# Side-chain substitutions in a helical minibinder against a DUF3967 protein

A single tryptophan stands out among the mostly aliphatic and polar side chains of this long, helical binding site. It belongs to the target, a DUF3967 domain-containing protein from Parageobacillus. Every structure and outcome described here was computed, and none was measured.

Target sequence: MKRFMEIKQSRDMTLEQAAEAVMAWVQQSNMAVSVIEKKQESDRYNDDIKTLKEMVAQQNELLKELMMKLDQQQKYIDESLKKRDELLMQSLKESMETRKMIAAAKEEEGKKKGFWARLFGK

Starting binder, 69 residues: SSLSELLSALRKRKVAIAKIIDALKAKKAPEDEELIKLFEESGKITDEALKIAEEMIKIAEEIEEAEES

Predicted structure:
């Protein structure tokens, strides 16, 4: 378990790292707007547009990987909840069986008392 | 908290993409149509990521509520 977790952490992006990467892109977005608004004034416009396309493509791939990670975590959580629900239902079932055994014991005791009362009470 | 930070960042990304698309459409340059489509795709992916993150927050709240009862 410990070694598995270490390998997973070395490859997997944490949610905090993902949030930081998304925010870094948001901060760069003001530069994207500036490039677009100045396109007619720069001989570098075609290079700047190529850079924007690469940046968007990289961020799109980052988000796709994040969605895959979130889906995997959601599946793990759903299975853990299902397992917990099964354990809770088993515990409830055992409690209900205990209550049935207690009720049956009380009923049998009551029959005993009624039998003795008829026999000795007159 | 980290999931909450991610959600906030994704919402800001959605706003930023909308601004970029508006700027591109205002210029009406034919060569920028491919770039508009790339940013529109990015917005759609951001919306999908937001939906997943919101669902996970809802699940986390349900787990926390169940543990308190």
């Amino acid at each position: 378990m410990k070694r598995f977790m270490e390998i997973k952490q070395s490859r997997d992006m944490t949610l905090e790292q993902a949030a930081e990467a998304v925010m870094a892109w948001v901060q760069q977005s003001n530069m994207a707007v500036s490039v677009i608004e100045k396109k007619q004034e720069s001989d570098r416009y075609n290079d700047d547009i190529k850079t924007l396309k690469e940046m968007v493509a990289q961020q799109n791939e980052l988000l796709k990987e994040l969605m895959m990670k979130l889906d995997q975590q959601q599946k793990y959580i759903d299975e853990s909840l299902k397992k917990r629900d099964e354990l809770l239902m088993q515990s409830l079932k055992e409690s209900m069986e205990t209550r049935k055994m207690i009720a049956a014991a009380k009923e049998e005791e009551g029959k005993k008392k009624g039998f003795w009362a008829r026999l000795f009470g007159k | 908290s980290s999931l909450s930070e991610l959600l906030s960042a994704l919402r800001k990304r959605k706003v930023a993409i909308a601004k970029i698309i508006d700027a591109l459409k205002a210029k009406k340059a034919p060569e920028d149509e491919e770039l508009i489509k790339l940013f529109e795709e990015s917005g759609k992916i951001t919306d999908e990521a937001l939906k997943i993150a919101e669902e996970m927050i809802k699940i986390a709240e349900e787990i926390e509520e169940a543990e308190e009862s």

In the starting model, the binder's first helix ran along the target from Leu15, past that tryptophan, Trp25, to Ile36. Its second helix followed the target from Tyr45 to Leu81. Each candidate carried one substitution in the binder and was compared with the current lead, initially the starting design.

## I63V

Binder Ile63, at the far end of the second helix, rested against target Leu81. I63V was predicted to be about equivalent to the current lead, and was not adopted. Valine still reached Leu81, so isoleucine's extra methyl group apparently added little at this edge of the interface.

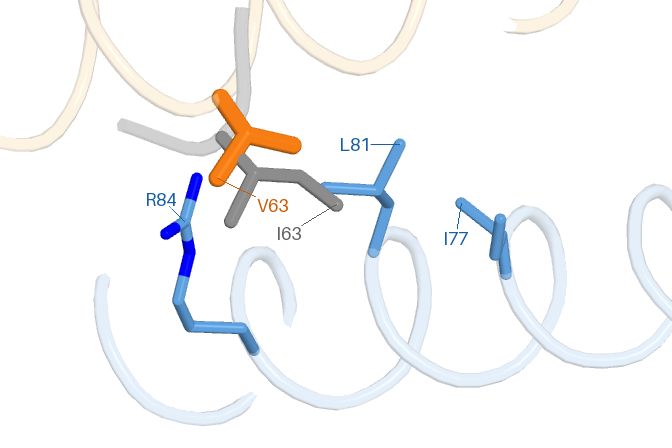
I63V near target Ile77, Leu81 and Arg84, with the old side chain gray, the new one orange and target residues blue. Here and below, any dashes link polar atoms that lie close in one sampled model; the text counts only contacts that most of the models share.

## I17V

Binder Ile17, in the first helix, lay against target Trp25. Relative to the current lead, I17V seemed to leave predicted complex formation unaffected, and isoleucine stayed. Valine kept the contact, suggesting that either branched aliphatic side chain could meet the indole ring.

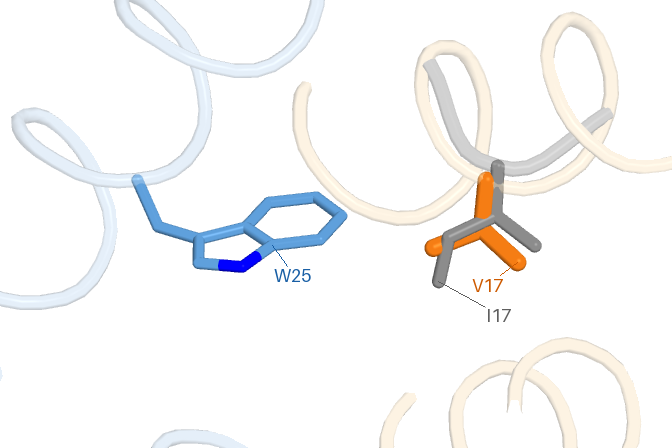
I17V beside target Trp25.

## I52L

In the second helix, binder Ile52 touched target Met67 and Leu70. The I52L mutant preserved predicted binding without displacing the lead. Leucine met the same partners, and binder Met56 picked up target Gln73. This greasy patch seemed indifferent to where the side chain branched.

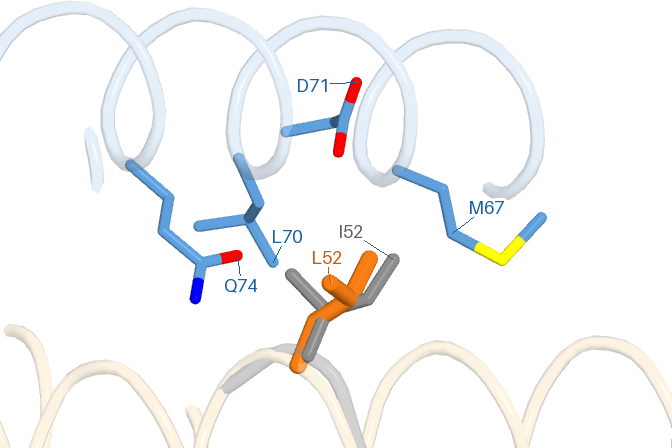
I52L among target Met67, Leu70, Asp71 and Gln74.

## D32F

Binder Asp32, early in the second helix, formed a salt bridge with target Lys39 and a hydrogen bond with target Tyr45. It appeared that D32F left predicted affinity far higher, and this candidate became the current lead.

The phenyl ring settled against target Ile36 and Ile49, while neighboring binder Glu31 took over the hydrogen bond to Tyr45. A few first-helix contacts lapsed, including that of binder Ile17 with target Trp25. Exposed salt bridges often contribute little because water competes for both charges, so covering the isoleucines was probably worth much more than the ion pair given up.

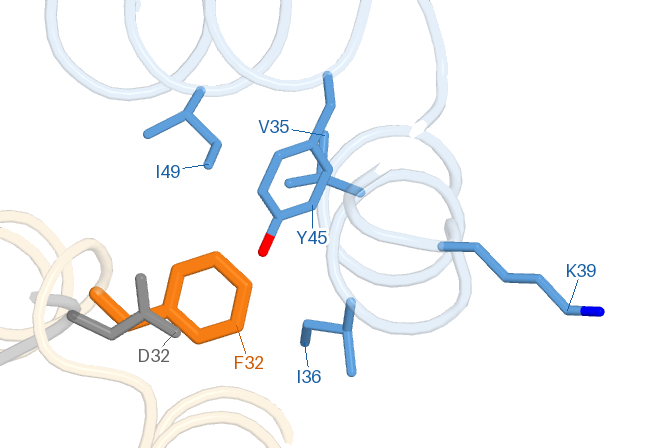
D32F with target Val35, Ile36, Lys39, Tyr45 and Ile49.

## F32M

The next candidate replaced binder Phe32, then lying against target Ile36 and Ile49, with methionine. Introducing F32M was predicted to lower binding, so phenylalanine remained. Methionine leaned on target Tyr45 instead of the isoleucines, and binder Glu31 lost its hold on that tyrosine. Hydrophobicity alone was apparently insufficient, and a broad, rigid ring may have fitted this surface better than a flexible chain.

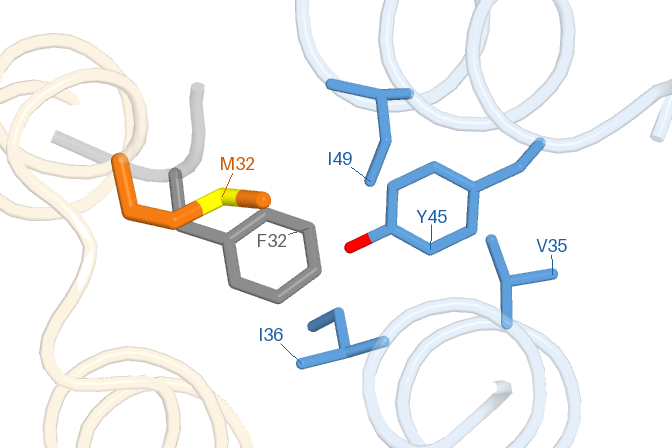
F32M with target Val35, Ile36, Tyr45 and Ile49.

## R13A

Binder Arg13, midway along the first helix, stretched across target Val22 and Trp25. Against the current lead, R13A was computed to bind more weakly and was set aside. Alanine retained Trp25 but lost Val22, and binder Ala49 and Ile52 both came away from target Met67. Arginine's long stem may have filled space that a methyl group could not, although new contacts elsewhere complicated the picture.

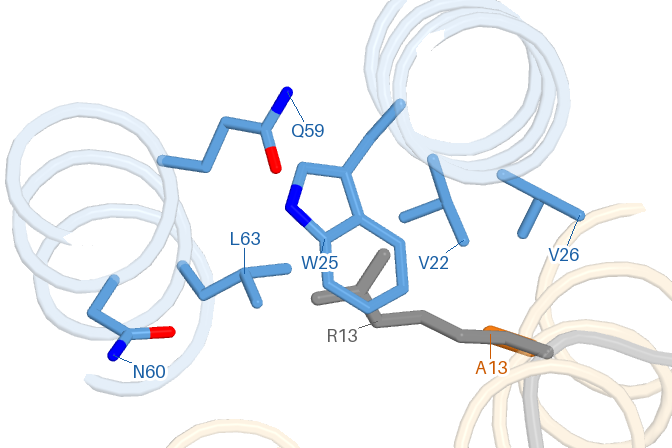
R13A near target Val22, Trp25, Val26 and Gln59.

## L38I

Binder Leu38, in the second helix, nestled among target Lys53, Val56 and Ala57, with a backbone hydrogen bond to Asn60. Relative to the current lead, L38I seemed to strongly disfavor complex formation in the model, and it was dropped.

Isoleucine only grazed Val56, and binder Glu31 lost its hydrogen bond to target Tyr45. Leucine branches one carbon farther from the backbone than isoleucine, which probably let it spread over a surface that its isomer could not cover.

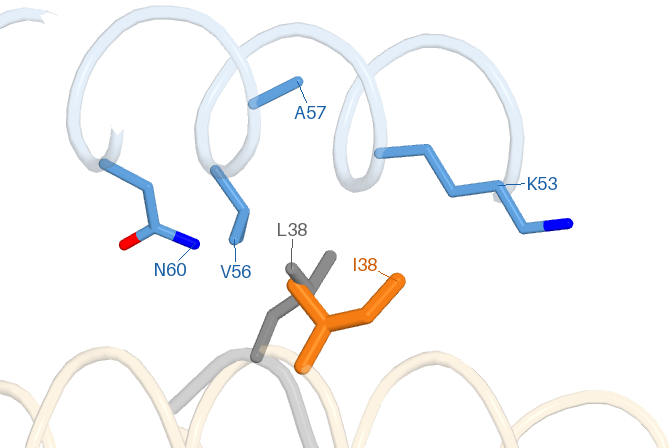
L38I with target Lys53, Val56, Ala57 and Asn60.

## A9L

Binder Ala9, in the first helix, sat against target Val22 and Met23. The A9L mutant showed greatly diminished predicted binding and was not kept. Leucine touched only Met23, the binder shifted on the target, and contacts with target Leu15 and Tyr45 were lost. The helices probably approached too closely here to admit a larger side chain.

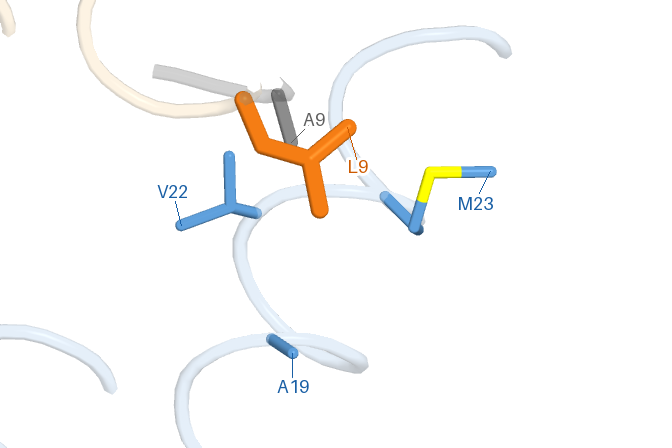
A9L facing target Ala19, Val22 and Met23.

## I59V

Late in the second helix, binder Ile59 contacted target Asp78. It appeared that I59V left predicted affinity lower, so the lead was unchanged. Valine merely brushed target Gln74, Ile77 and Asp78. The trimming tolerated at binder positions 17 and 63 seemed to leave this side chain too short to span the gap.

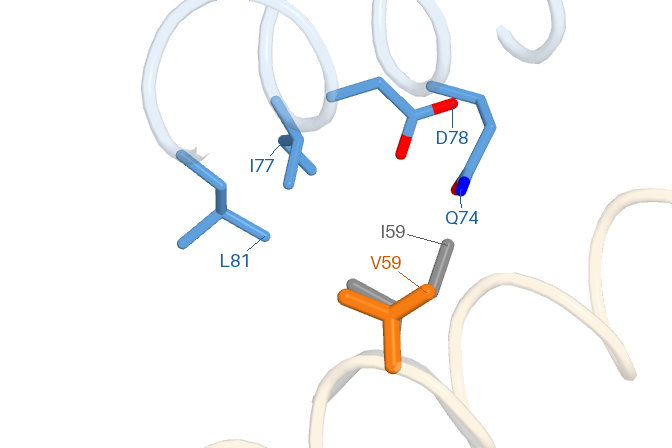
I59V near target Gln74, Ile77, Asp78 and Leu81.

## L35I

Binder Leu35, in the second helix, lay against target Leu52 and Lys53. Introducing L35I was predicted to lower binding sharply, and leucine was retained. The complex could not be modelled with confidence, so there were no reliable new contacts to inspect. Branching next to the backbone may have crowded the interface or strained the helix.

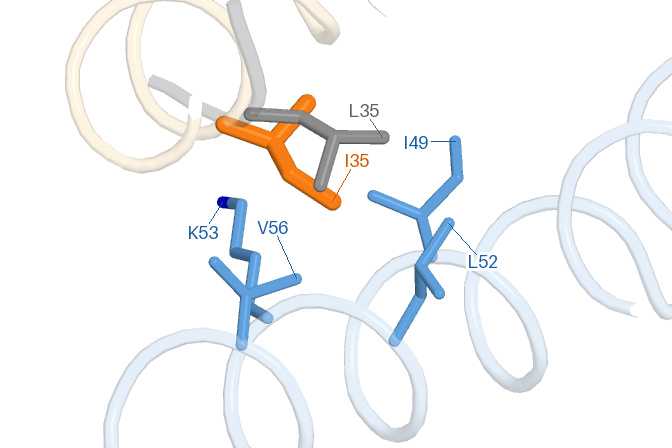
L35I with target Ile49, Leu52, Lys53 and Val56.

## L6V

Near the start of the first helix, binder Leu6 covered target Ala18 and Ala19. L6V and the current lead were predicted to be roughly equivalent, and the lead stood. Valine kept Ala19 and exchanged Ala18 for target Leu15, with small gains and losses farther along the helix. This nonpolar stretch seemed to offer more than one workable fit.

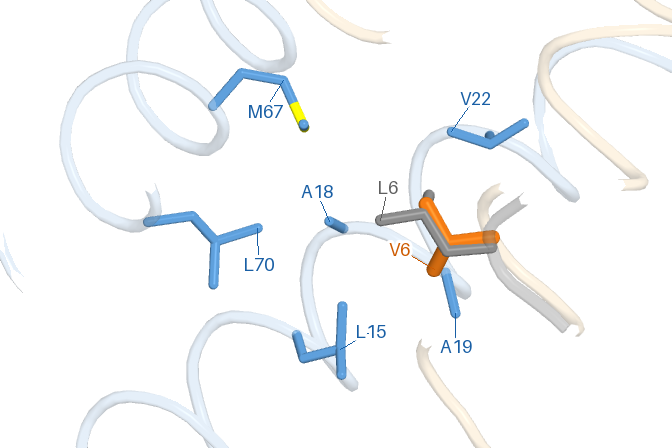
L6V with target Leu15, Ala18, Ala19 and Val22.

## L3Y

Binder Leu3, at the tip of the first helix, made only glancing contact with target Leu15. Relative to the current lead, L3Y seemed to disfavor predicted complex formation and went no further.

Tyrosine engaged Leu15 and hydrogen-bonded to target Gln73, which looked attractive locally. However, binder Ala49 and Ile52 lost target Met67, and Ile52 also lost target Asp71. The ring may have gained its own contacts at the expense of the second helix's fit.

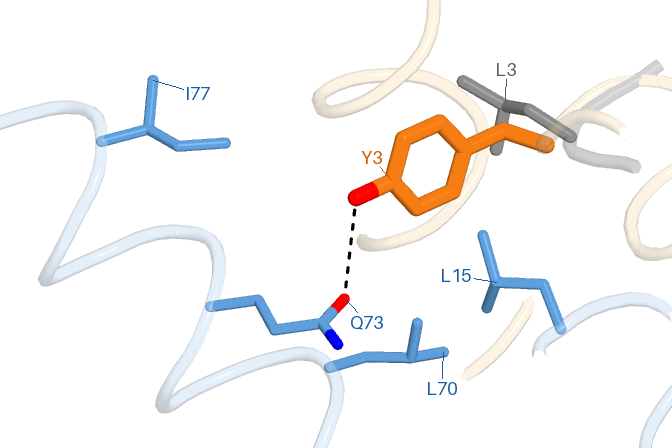
L3Y among target Leu15, Leu70, Gln73 and Ile77.

## R13I

Binder Arg13, still lying across target Val22 and Trp25, was next changed to isoleucine. In the R13I mutant, predicted binding was greatly diminished, and arginine stayed.

Isoleucine kept both partners, but binder Ser2, Ala9 and Leu10 lost target Leu15, Met23 and Val22, respectively. Since alanine had also fallen short, simply touching the tryptophan was apparently not enough. The position may have needed arginine's slender reach or its charged tip, with isoleucine's bulk near the backbone disturbing the helix further.

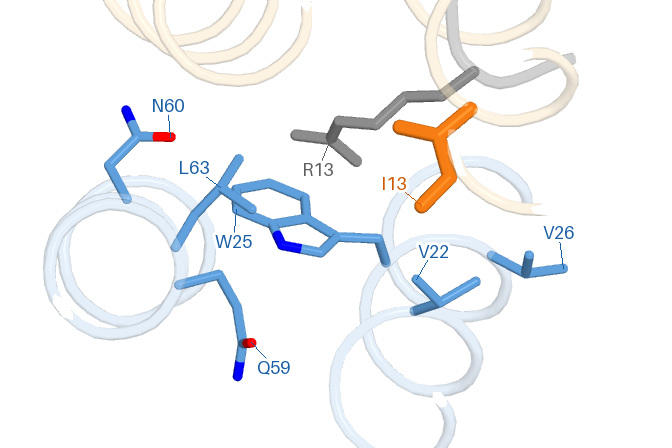
R13I near target Val22, Trp25, Val26 and Gln59.

## L35E

This candidate put glutamate in place of binder Leu35, which touched target Leu52 and Lys53. It appeared that L35E left predicted affinity about where it was, and it was not carried forward.

Glutamate lay against target Ile49 and Lys53 and formed a salt bridge with the lysine, perhaps compensating for the lost Leu52 contact. Leucine and glutamate are both unbranched at the beta carbon, whereas isoleucine is branched there. Shape near the backbone therefore seemed to matter more than hydrophobicity.

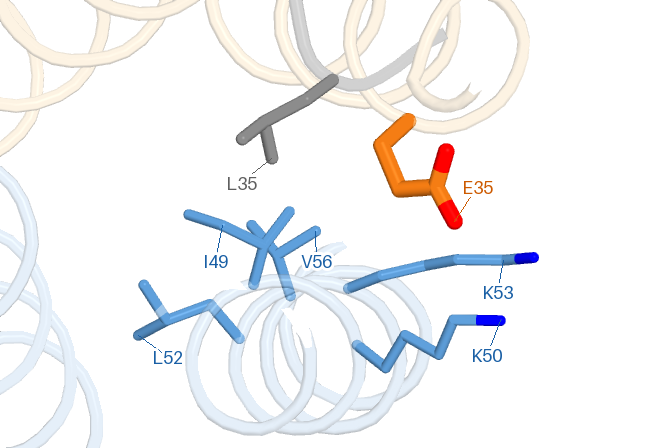
L35E with target Ile49, Lys50, Leu52, Lys53 and Val56.

## A49R

Binder Ala49, in the second helix, faced target Met67. Introducing A49R was predicted to lower binding severely, and alanine was kept. No dependable binding arrangement emerged, so the cause could only be inferred. A long, charged side chain probably found neither room nor a suitable partner against the methionine.

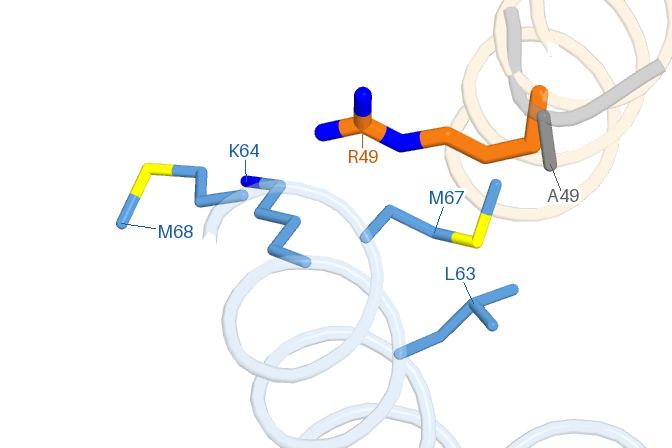
A49R facing target Leu63, Lys64, Met67 and Met68.

## L10Y

Binder Leu10, in the first helix, touched target Val22. L10Y was computed to be weaker than the current lead and was passed over. Tyrosine kept Val22 and also reached target Leu70, so the contacts did not explain the decline. Placing a bulky ring and its hydroxyl in aliphatic surroundings may have carried a cost.

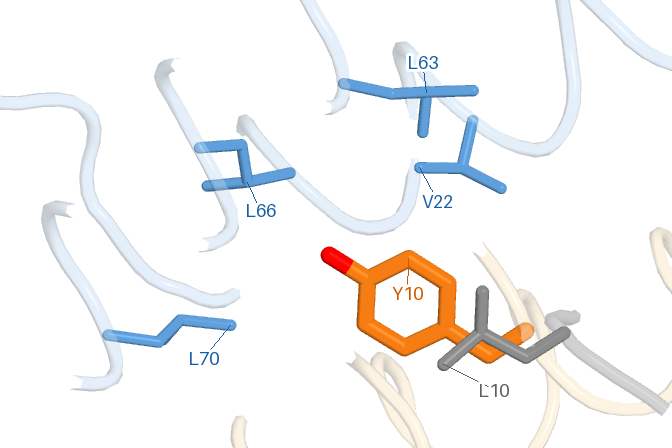
L10Y among target Val22, Leu63, Leu66 and Leu70.

## A16Q

Binder Ala16, in the first helix, had no persistent contact with the target. Relative to the current lead, A16Q seemed to favor complex formation in the model, and it became the new lead.

Glutamine lay along target Val26 and Ser29, hydrogen-bonding to Ser29 and to the backbone of Val26. Binder Arg13 gained hydrogen bonds to target Gln59 and the Trp25 backbone, while binder Ile20 gave up Ser29. Glutamine probably bridged a gap that alanine had left open, with an amide suited to the polar groups across it.

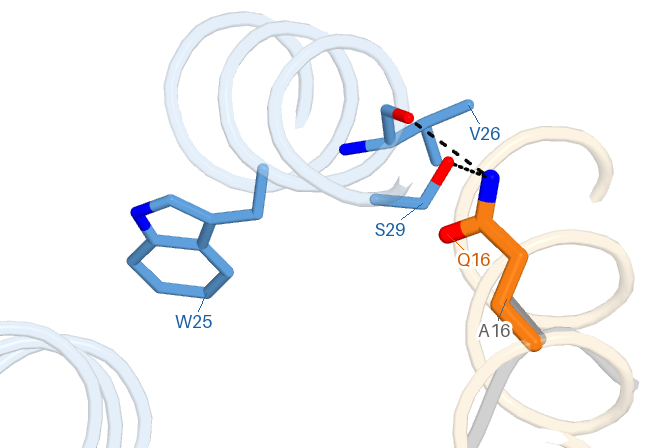
A16Q beside target Trp25, Val26 and Ser29.

## The final design

The best design overall was D32F+A16Q. It was predicted to bind far better than the starting design, with a confidently modelled interface.

Final binder sequence: SSLSELLSALRKRKVQIAKIIDALKAKKAPEFEELIKLFEESGKITDEALKIAEEMIKIAEEIEEAEES

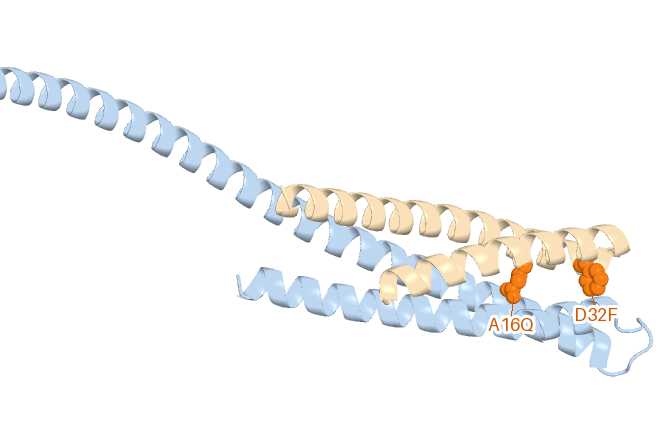
The final complex, with the target pale blue, the binder pale orange and the substituted side chains Gln16 and Phe32 as orange spheres.

## What this target wants from a binder

The predictions favored an aromatic ring at binder position 32, over the hydrophobic surface around target Ile49, and glutamine at position 16, opposite target Val26 and Ser29. They also favored keeping binder Arg13 across target Trp25, Leu38 against target Lys53, Val56 and Ala57, and the full length of Ile59. Binder position 35 accepted leucine or glutamate beside target Lys53.

Binder positions 9 and 49, facing target Met23 and Met67, did better with alanine than with the larger residues tried. Conservative aliphatic exchanges at binder positions 6, 17, 52 and 63 made little predicted difference. The models argued against beta-branched isoleucine at binder positions 13, 35 and 38, and against tyrosine at 3 and 10, even though it made extra contacts there.